Designing a minibinder against YfgC

A phenylalanine near the end of the target chain marked this site, offering an aromatic ring amid leucines, arginines and a tyrosine. It belonged to YfgC, an exported zinc metalloprotease from Enterobacteriaceae.

The target sequence: MLAQAEAALNNRDQELAARAEGYALAGRLDQAISLLSSASSQVKLGSLQQARYDARIDQLRQLQERFKPYTKM

The starting minibinder, 88 residues long: SMSKKELIKDIKEEIKEALEIAKKDYDDKKIKELAEKKYDKAKKLLEKYKKNEFSEDEKAAFISAMMFLMFLIEGDLDKVELYIKANQ

Predicted structure:
């Protein structure tokens, strides 16, 4: 029961991270950020999972800012 | 001025050429120099079309292309490989 729930949560985190990277590779930075922000809000405050989500969000926002002058996003 | 269709075609050609370079695994310095030239060309082409003439799909495709060229310039080969796989 507990081990199955932890495996399901780990699979969900892996699936979410992969989906966010797919959005990023396709140039859909706002969708990648939105997905990761939702995931970050649903994990334990101060957890390693949250820190990893937030670090990736910051990287994506820096990329978004780099391209903002050309796309007027 | 250049049509939107011609701009999209030029951007697609830049991505295709960069992918071919990455697949050949050129001299690292030559790959970075070519990627820098292509990045600057694509940037200048986008500046001609700062209007809201592009769909969100077209904007995403352009950002994807620019990110790929940036990974080549920076030598982030793990990210380059992901792009090659995603575009097969």
């Amino acid at each position: 029961m507990l081990a199955q729930a932890e495996a399901a949560l780990n699979n969900r985190d892996q699936e979410l991270a992969a989906r966010a990277e797919g959005y990023a590779l396709a140039g859909r930075l706002d969708q990648a950020i939105s997905l990761l922000s939702s995931a970050s809000s649903q994990v334990k405050l101060g957890s390693l999972q949250q820190a990893r989500y937030d670090a990736r969000i910051d990287q994506l926002r820096q990329l978004q800012e780099r391209f903002k002058p050309y796309t007027k996003m | 001025s250049m049509s939107k269709k011609e701009l999209i075609k030029d951007i697609k050609e830049e991505i295709k050429e960069a992918l071919e370079i990455a697949k050949k695994d050129y001299d690292d310095k030559k790959i970075k120099e070519l990627a820098e030239k292509k990045y600057d060309k694509a940037k200048k082409l986008l500046e001609k079309y700062k209007k809201n003439e592009f769909s969100e799909d077209e904007k995403a495709a352009f950002i994807s292309a620019m990110m790929f060229l940036m990974f080549l310039i920076e030598g982030d080969l793990d990210k380059v490989e992901l792009y090659i796989k995603a575009n097969q």

All structures and binding changes were predicted by computer, and none was measured at the bench.

At the start, the binder's third helix laid Ile63, Met66 and Met67 against that ring, target Phe67, while its Asp57 formed a salt bridge with target Arg28. Each variant carried mutations in the binder and was compared with the parent, meaning the best design so far.

Variant 1. The mutation p.Met70Arg was disfavored by the calculation. In helix 3, the methionine had rested against target Leu63 and Arg66; with arginine, the binder could not be placed reliably. A positive charge was plausibly unwelcome beside target Arg66.

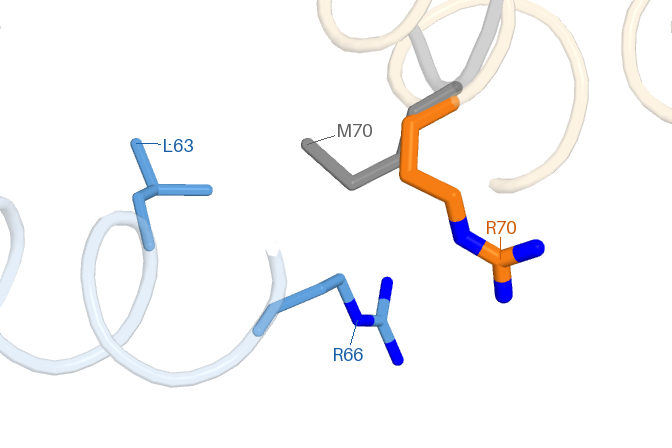
The p.Met70Arg site, with the old side chain gray, the new one orange, and target Leu63 and Arg66 blue. These views use one predicted model apiece and draw its polar contacts as dashes; only those that persist from model to model count as bonds in the text.

Variant 2. With p.Ser64Leu and p.Glu74Gln, both in helix 3, predicted binding was much weaker. The serine had hydrogen-bonded to the backbone of target Leu25 and touched Ala26, while the glutamate had grazed target Arg66. No dependable complex emerged. Crowding by leucine or the lost negative charge could have been responsible.

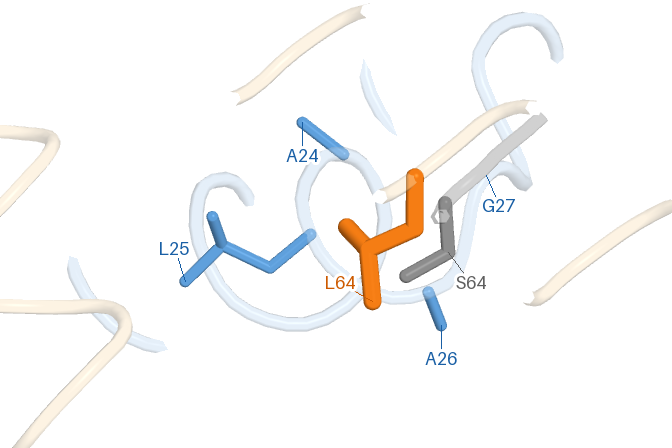
The p.Ser64Leu site beside target Ala24, Leu25, Ala26 and Gly27.

Variant 3. At the same position, p.Ser64Ala was favored by the calculation and became the parent. Alanine gave up the hydrogen bond but stayed against target Ala26, suggesting that a small, helix-friendly side chain mattered more than that bond. Binder Asn52 and Phe62 now reached target Met73, and binder Met67 reached target Leu29, although binder Lys43 and Ile63 let go of target Tyr70 and Thr71, respectively.

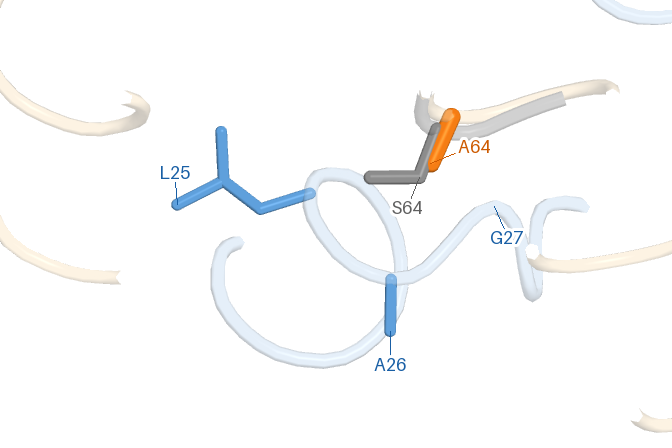
The p.Ser64Ala site beside target Leu25, Ala26 and Gly27.

Variant 4. In the loop before helix 3, p.Phe54Leu made the design far less likely to bind, by the model. The phenylalanine had leaned on target Met73, and without it the docking became uncertain. Leucine, though also hydrophobic, may have been a poor substitute for a broad ring.

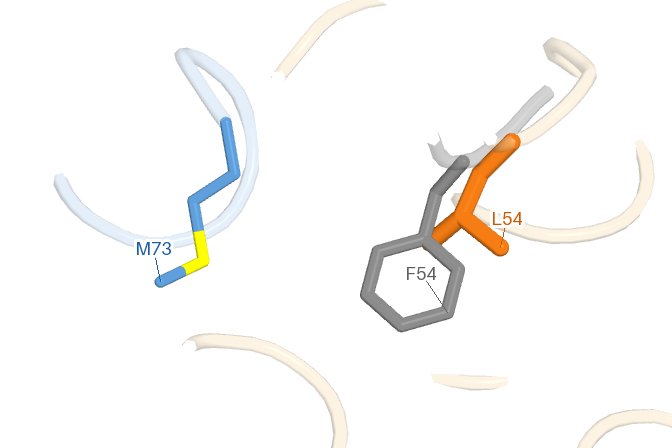
The p.Phe54Leu site with target Met73.

Variant 5. Combining p.Phe54Asn with p.Ala64Lys weakened predicted binding. The asparagine traded contact with target Met73 for a hydrogen bond to target Tyr70, and the lysine still touched target Ala26. Binder Leu46 and Phe62 also lost Met73, so uncovering that methionine was a plausible cost, though neither mutation was isolated.

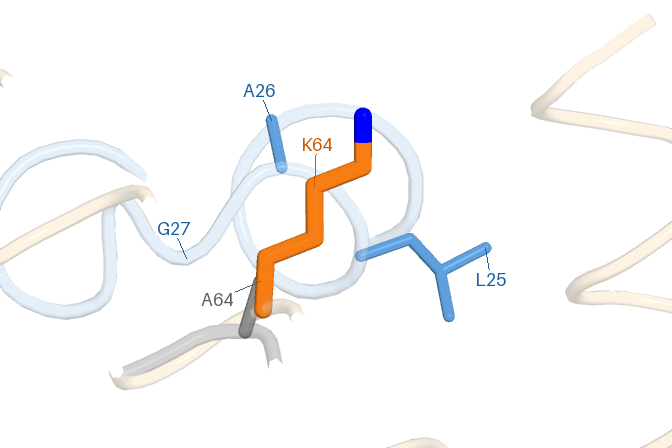
The p.Ala64Lys site near target Leu25, Ala26 and Gly27.

Variant 6. The calculation strongly disfavored p.Ala60Val, early in helix 3. Alanine had sat against target Gly27 and Arg28, and valine left no convincing bound arrangement. Its branched side chain probably needed more room than this target loop allowed.

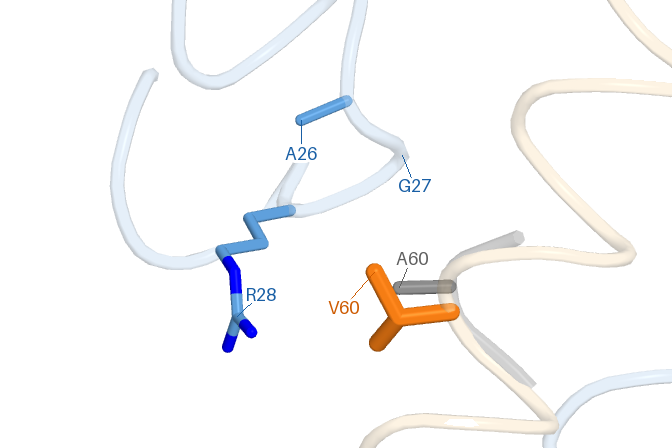
The p.Ala60Val site facing target Ala26, Gly27 and Arg28.

Variant 7. Back in the binder's loop, p.Asn52Asp gave weaker predicted binding. Asparagine had touched target Met73, whereas aspartate found no lasting partner. Binder Leu46 and Phe62 also left Met73, and binder Lys59 lost its hydrogen bond to that residue's backbone. The negative charge may have unsettled the grip on the target's tail.

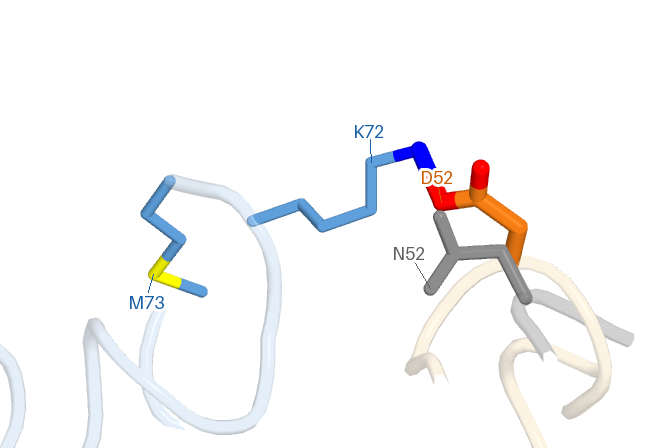
The p.Asn52Asp site with target Lys72 and Met73.

Variant 8. In helix 2, p.Tyr39Asp was heavily disfavored by the calculation. The tyrosine had only brushed target Phe67, yet the variant had no trustworthy placement. So slight a contact did not explain the loss; perhaps the ring supported the binder's own fold.

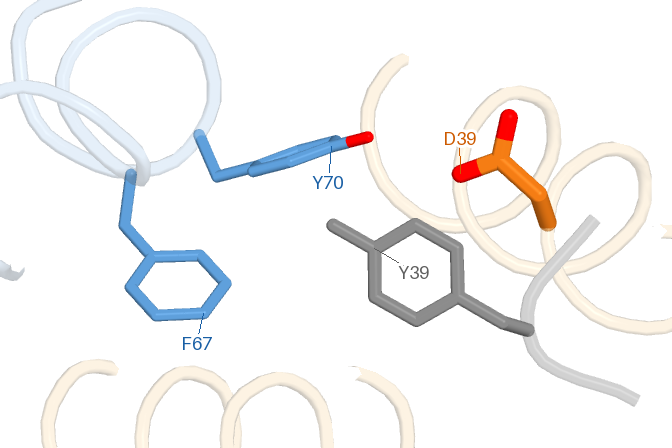
The p.Tyr39Asp site with target Phe67 and Tyr70.

Variant 9. Together, p.Phe62Tyr and p.Ala64Leu made binding much less likely, by the model. The original residues had met target Met73 and Ala26, respectively, and the new complex was poorly defined. Leucine at 64 had now accompanied two large losses, hinting that it fitted worse than flexible lysine, but it was never tested alone.

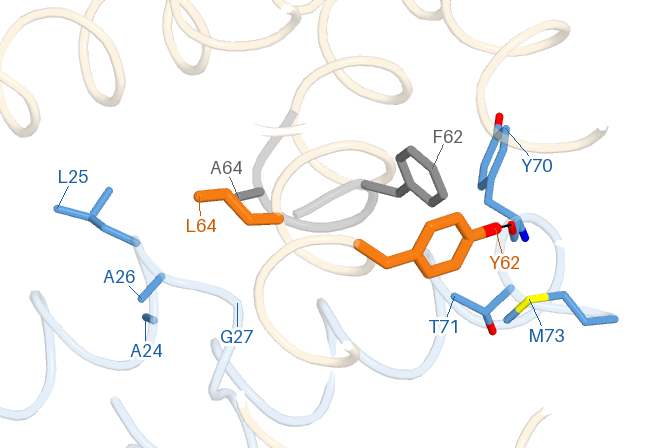
The p.Phe62Tyr and p.Ala64Leu sites with target Ala24 through Gly27, Tyr70, Thr71 and Met73.

Variant 10. With p.Ile63Thr and p.Met70Gly in helix 3, predicted binding was much stronger, and this design became the parent. Isoleucine had contacted target Gly27 and Phe67. Threonine kept Gly27, left Phe67, touched target Thr71 and hydrogen-bonded to the backbone of target Tyr70 and Thr71. Glycine surrendered methionine's contacts with target Leu63 and Phe67 and scarcely reached Arg66, while binder Phe71 settled against target Leu63. Some contacts with target Met73 and Arg28 were lost. The new hydroxyl, room made for Phe71, or both could have explained the gain.

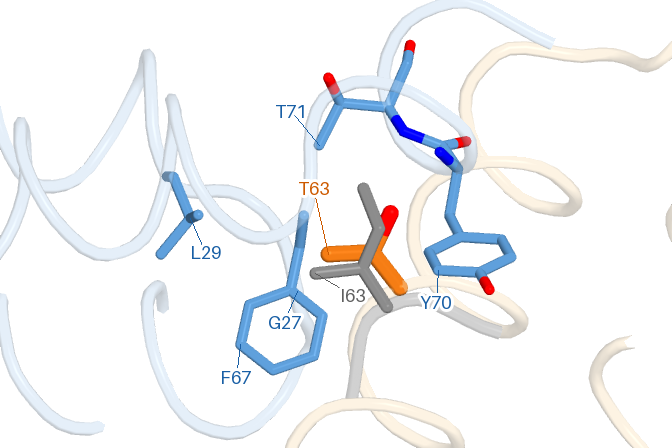
The p.Ile63Thr site among target Gly27, Leu29, Phe67, Tyr70 and Thr71.

Variant 11. Next door in helix 3, p.Phe71Ala sharply weakened predicted binding. The ring had covered target Leu63, and alanine made no consistent contact. With no other contact changed, this argued that the hydrophobic pairing mattered.

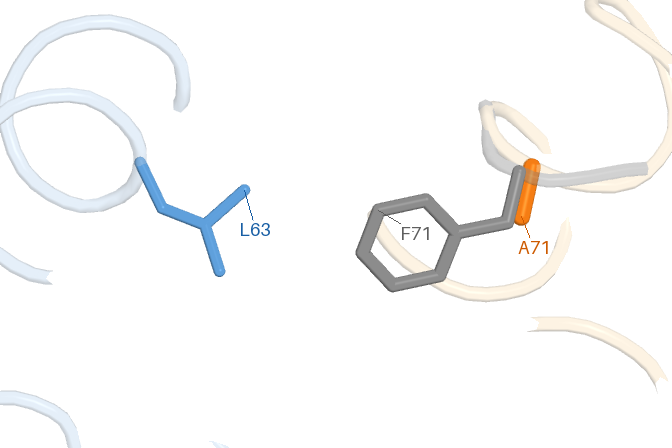
The p.Phe71Ala site opposite target Leu63.

Variant 12. The helix 3 pair p.Lys59Arg and p.Met67Arg was strongly disfavored by the calculation. The lysine had lain against target Met73, and the methionine against target Leu29 and Phe67; afterward, the model could not settle on a complex. Putting charge into that hydrophobic patch seemed the likelier cause, though the mutations were not separated.

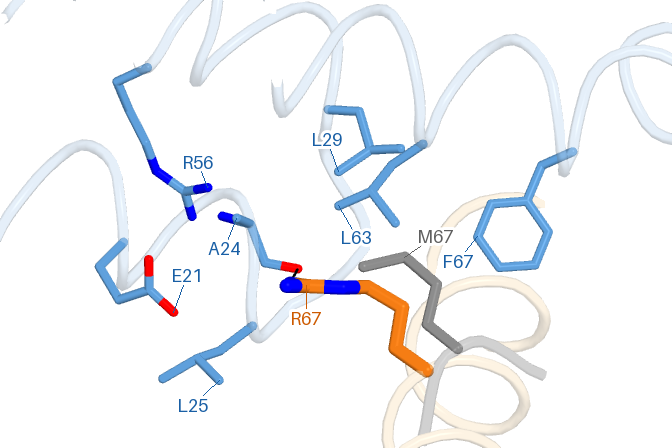
The p.Met67Arg site with target residues including Leu29, Arg56, Leu63 and Phe67.

Variant 13. A design carrying p.Glu47Lys in helix 2 and p.Ala86Phe in helix 4 was less likely to bind, by the model. Neither original residue had engaged the target steadily. The lysine still did not, while the phenylalanine reached target Leu25 and Ala26, and binder Lys59 regained its hydrogen bond to target Met73. These added contacts left the decline unexplained.

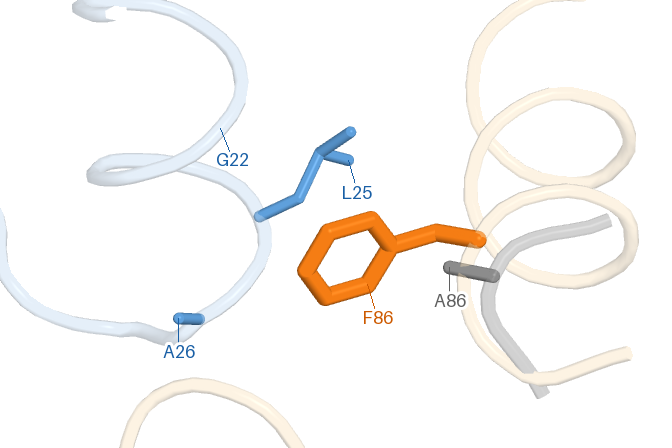
The p.Ala86Phe site near target Gly22, Leu25 and Ala26.

Variant 14. When p.Ala86Phe came with p.Lys37Glu, predicted binding was essentially unchanged, and the parent stayed. Binder position 37, in helix 2, remained out of contact, while the ring met target Gly22, Leu25 and Ala26. Covering more surface apparently brought little, unless the two mutations offset each other.

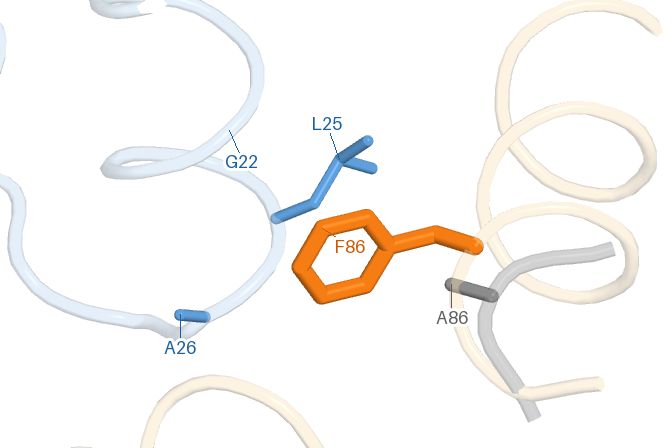
The p.Ala86Phe site with target Gly22, Leu25 and Ala26.

Variant 15. In helix 4, p.Ile84Tyr made predicted binding far weaker. Neither side chain had a stable target partner, but binder Thr63 lost its hydrogen bond to target Tyr70, and binder Ala60 regained target Arg28. The larger ring may have acted indirectly, by shifting the binder's helices.

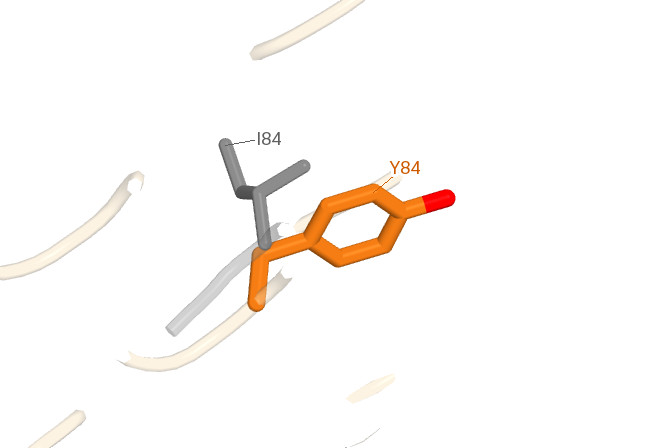
The p.Ile84Tyr site, with no target residue near enough to draw.

Variant 16. The calculation neither favored nor disfavored p.Leu82Lys with p.Ala86Phe, so neither was kept. Lysine preserved leucine's contact with target Leu25, presumably through its hydrocarbon stem, and the ring again met target Gly22, Leu25 and Ala26. This edge of the interface seemed comparatively tolerant.

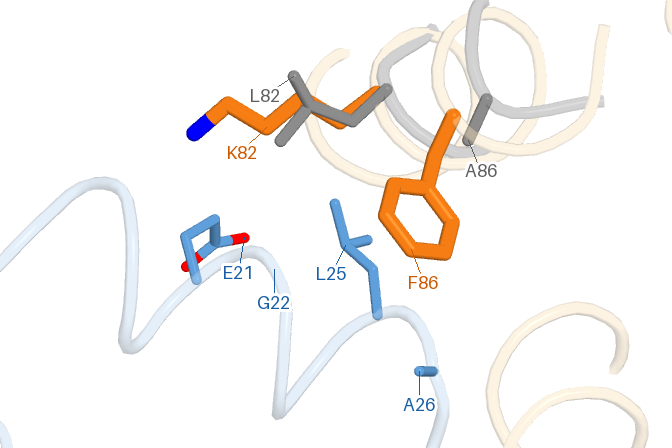
The p.Leu82Lys and p.Ala86Phe sites with target Glu21, Gly22, Leu25 and Ala26.

Variant 17. By the model, p.Met66Leu with p.Lys79Leu was far less likely to bind. In helix 3, residue 66 kept target Phe67 but exchanged target Tyr70 for Pro69, and binder Thr63 lost its hydrogen bonds to the target backbone. Removing the helix 4 lysine from beside target Arg56 should have eased repulsion, but any benefit was apparently outweighed.

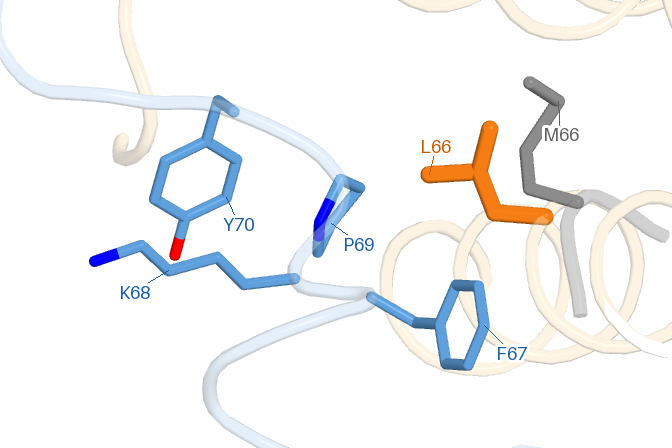
The p.Met66Leu site beside target Phe67, Lys68, Pro69 and Tyr70.

Variant 18. On its own, p.Met66Leu was strongly disfavored by the calculation. Leucine held target Phe67 but lost Tyr70, while binder Phe62 left target Met73 and binder Thr63 lost its bond to target Thr71. This mutation alone thus sufficed for a large loss, probably because branched leucine could not reproduce methionine's flexible reach.

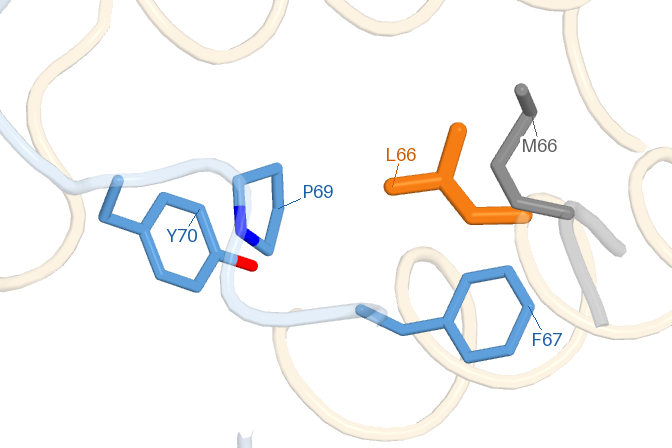
The p.Met66Leu site with target Phe67, Pro69 and Tyr70.

Variant 19. In helix 2, p.Leu46Ala left predicted binding much weaker. Leucine had spanned target Tyr70 and Met73, whereas alanine reached only Tyr70. Renewed contact between binder Ala60 and target Arg28 did not appear to compensate for the shorter side chain.

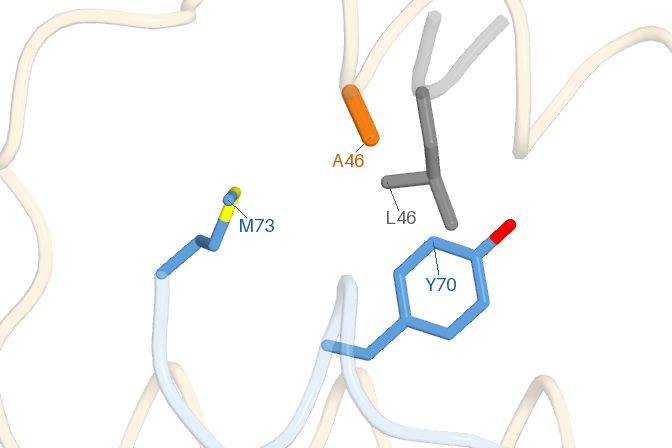
The p.Leu46Ala site with target Tyr70 and Met73.

The best design overall was variant 10, which carried p.Ile63Thr, p.Ser64Ala and p.Met70Gly and had far stronger predicted binding than the start.

Its sequence: SMSKKELIKDIKEEIKEALEIAKKDYDDKKIKELAEKKYDKAKKLLEKYKKNEFSEDEKAAFTAAMMFLGFLIEGDLDKVELYIKANQ

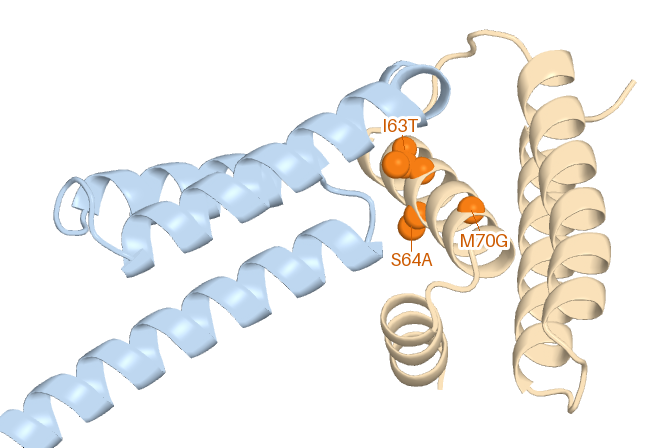
The final complex, with the target pale blue, the binder pale orange, and side chains that differ from the start as orange spheres.

So what did this target want? The predictions favored a hydrophobic face on helix 3, with binder Met66 against target Phe67 and Tyr70, binder Met67 against target Leu29 and Phe67, and binder Phe71 over target Leu63. They also favored enclosing target Met73 with the large nonpolar side chains of binder Leu46, Phe54 and Phe62. Alanine suited binder positions 60 and 64, and a threonine at 63 that bonded to the target backbone was favored jointly with glycine at 70. At the flanks, binder Asp57 and Glu74 formed modelled salt bridges with target Arg28 and Arg66, though neither was tested alone.

The predictions argued against bulk at binder positions 60 and 64, arginine at 67 or 70, and aspartate at 52, with the evidence at 64 and 67 coming from paired mutations. They also disfavored alanine at 46 or 71, leucine at 54 or 66, and the replacements tried for binder Tyr39 and Ile84, which appeared to matter despite making little or no contact with the target.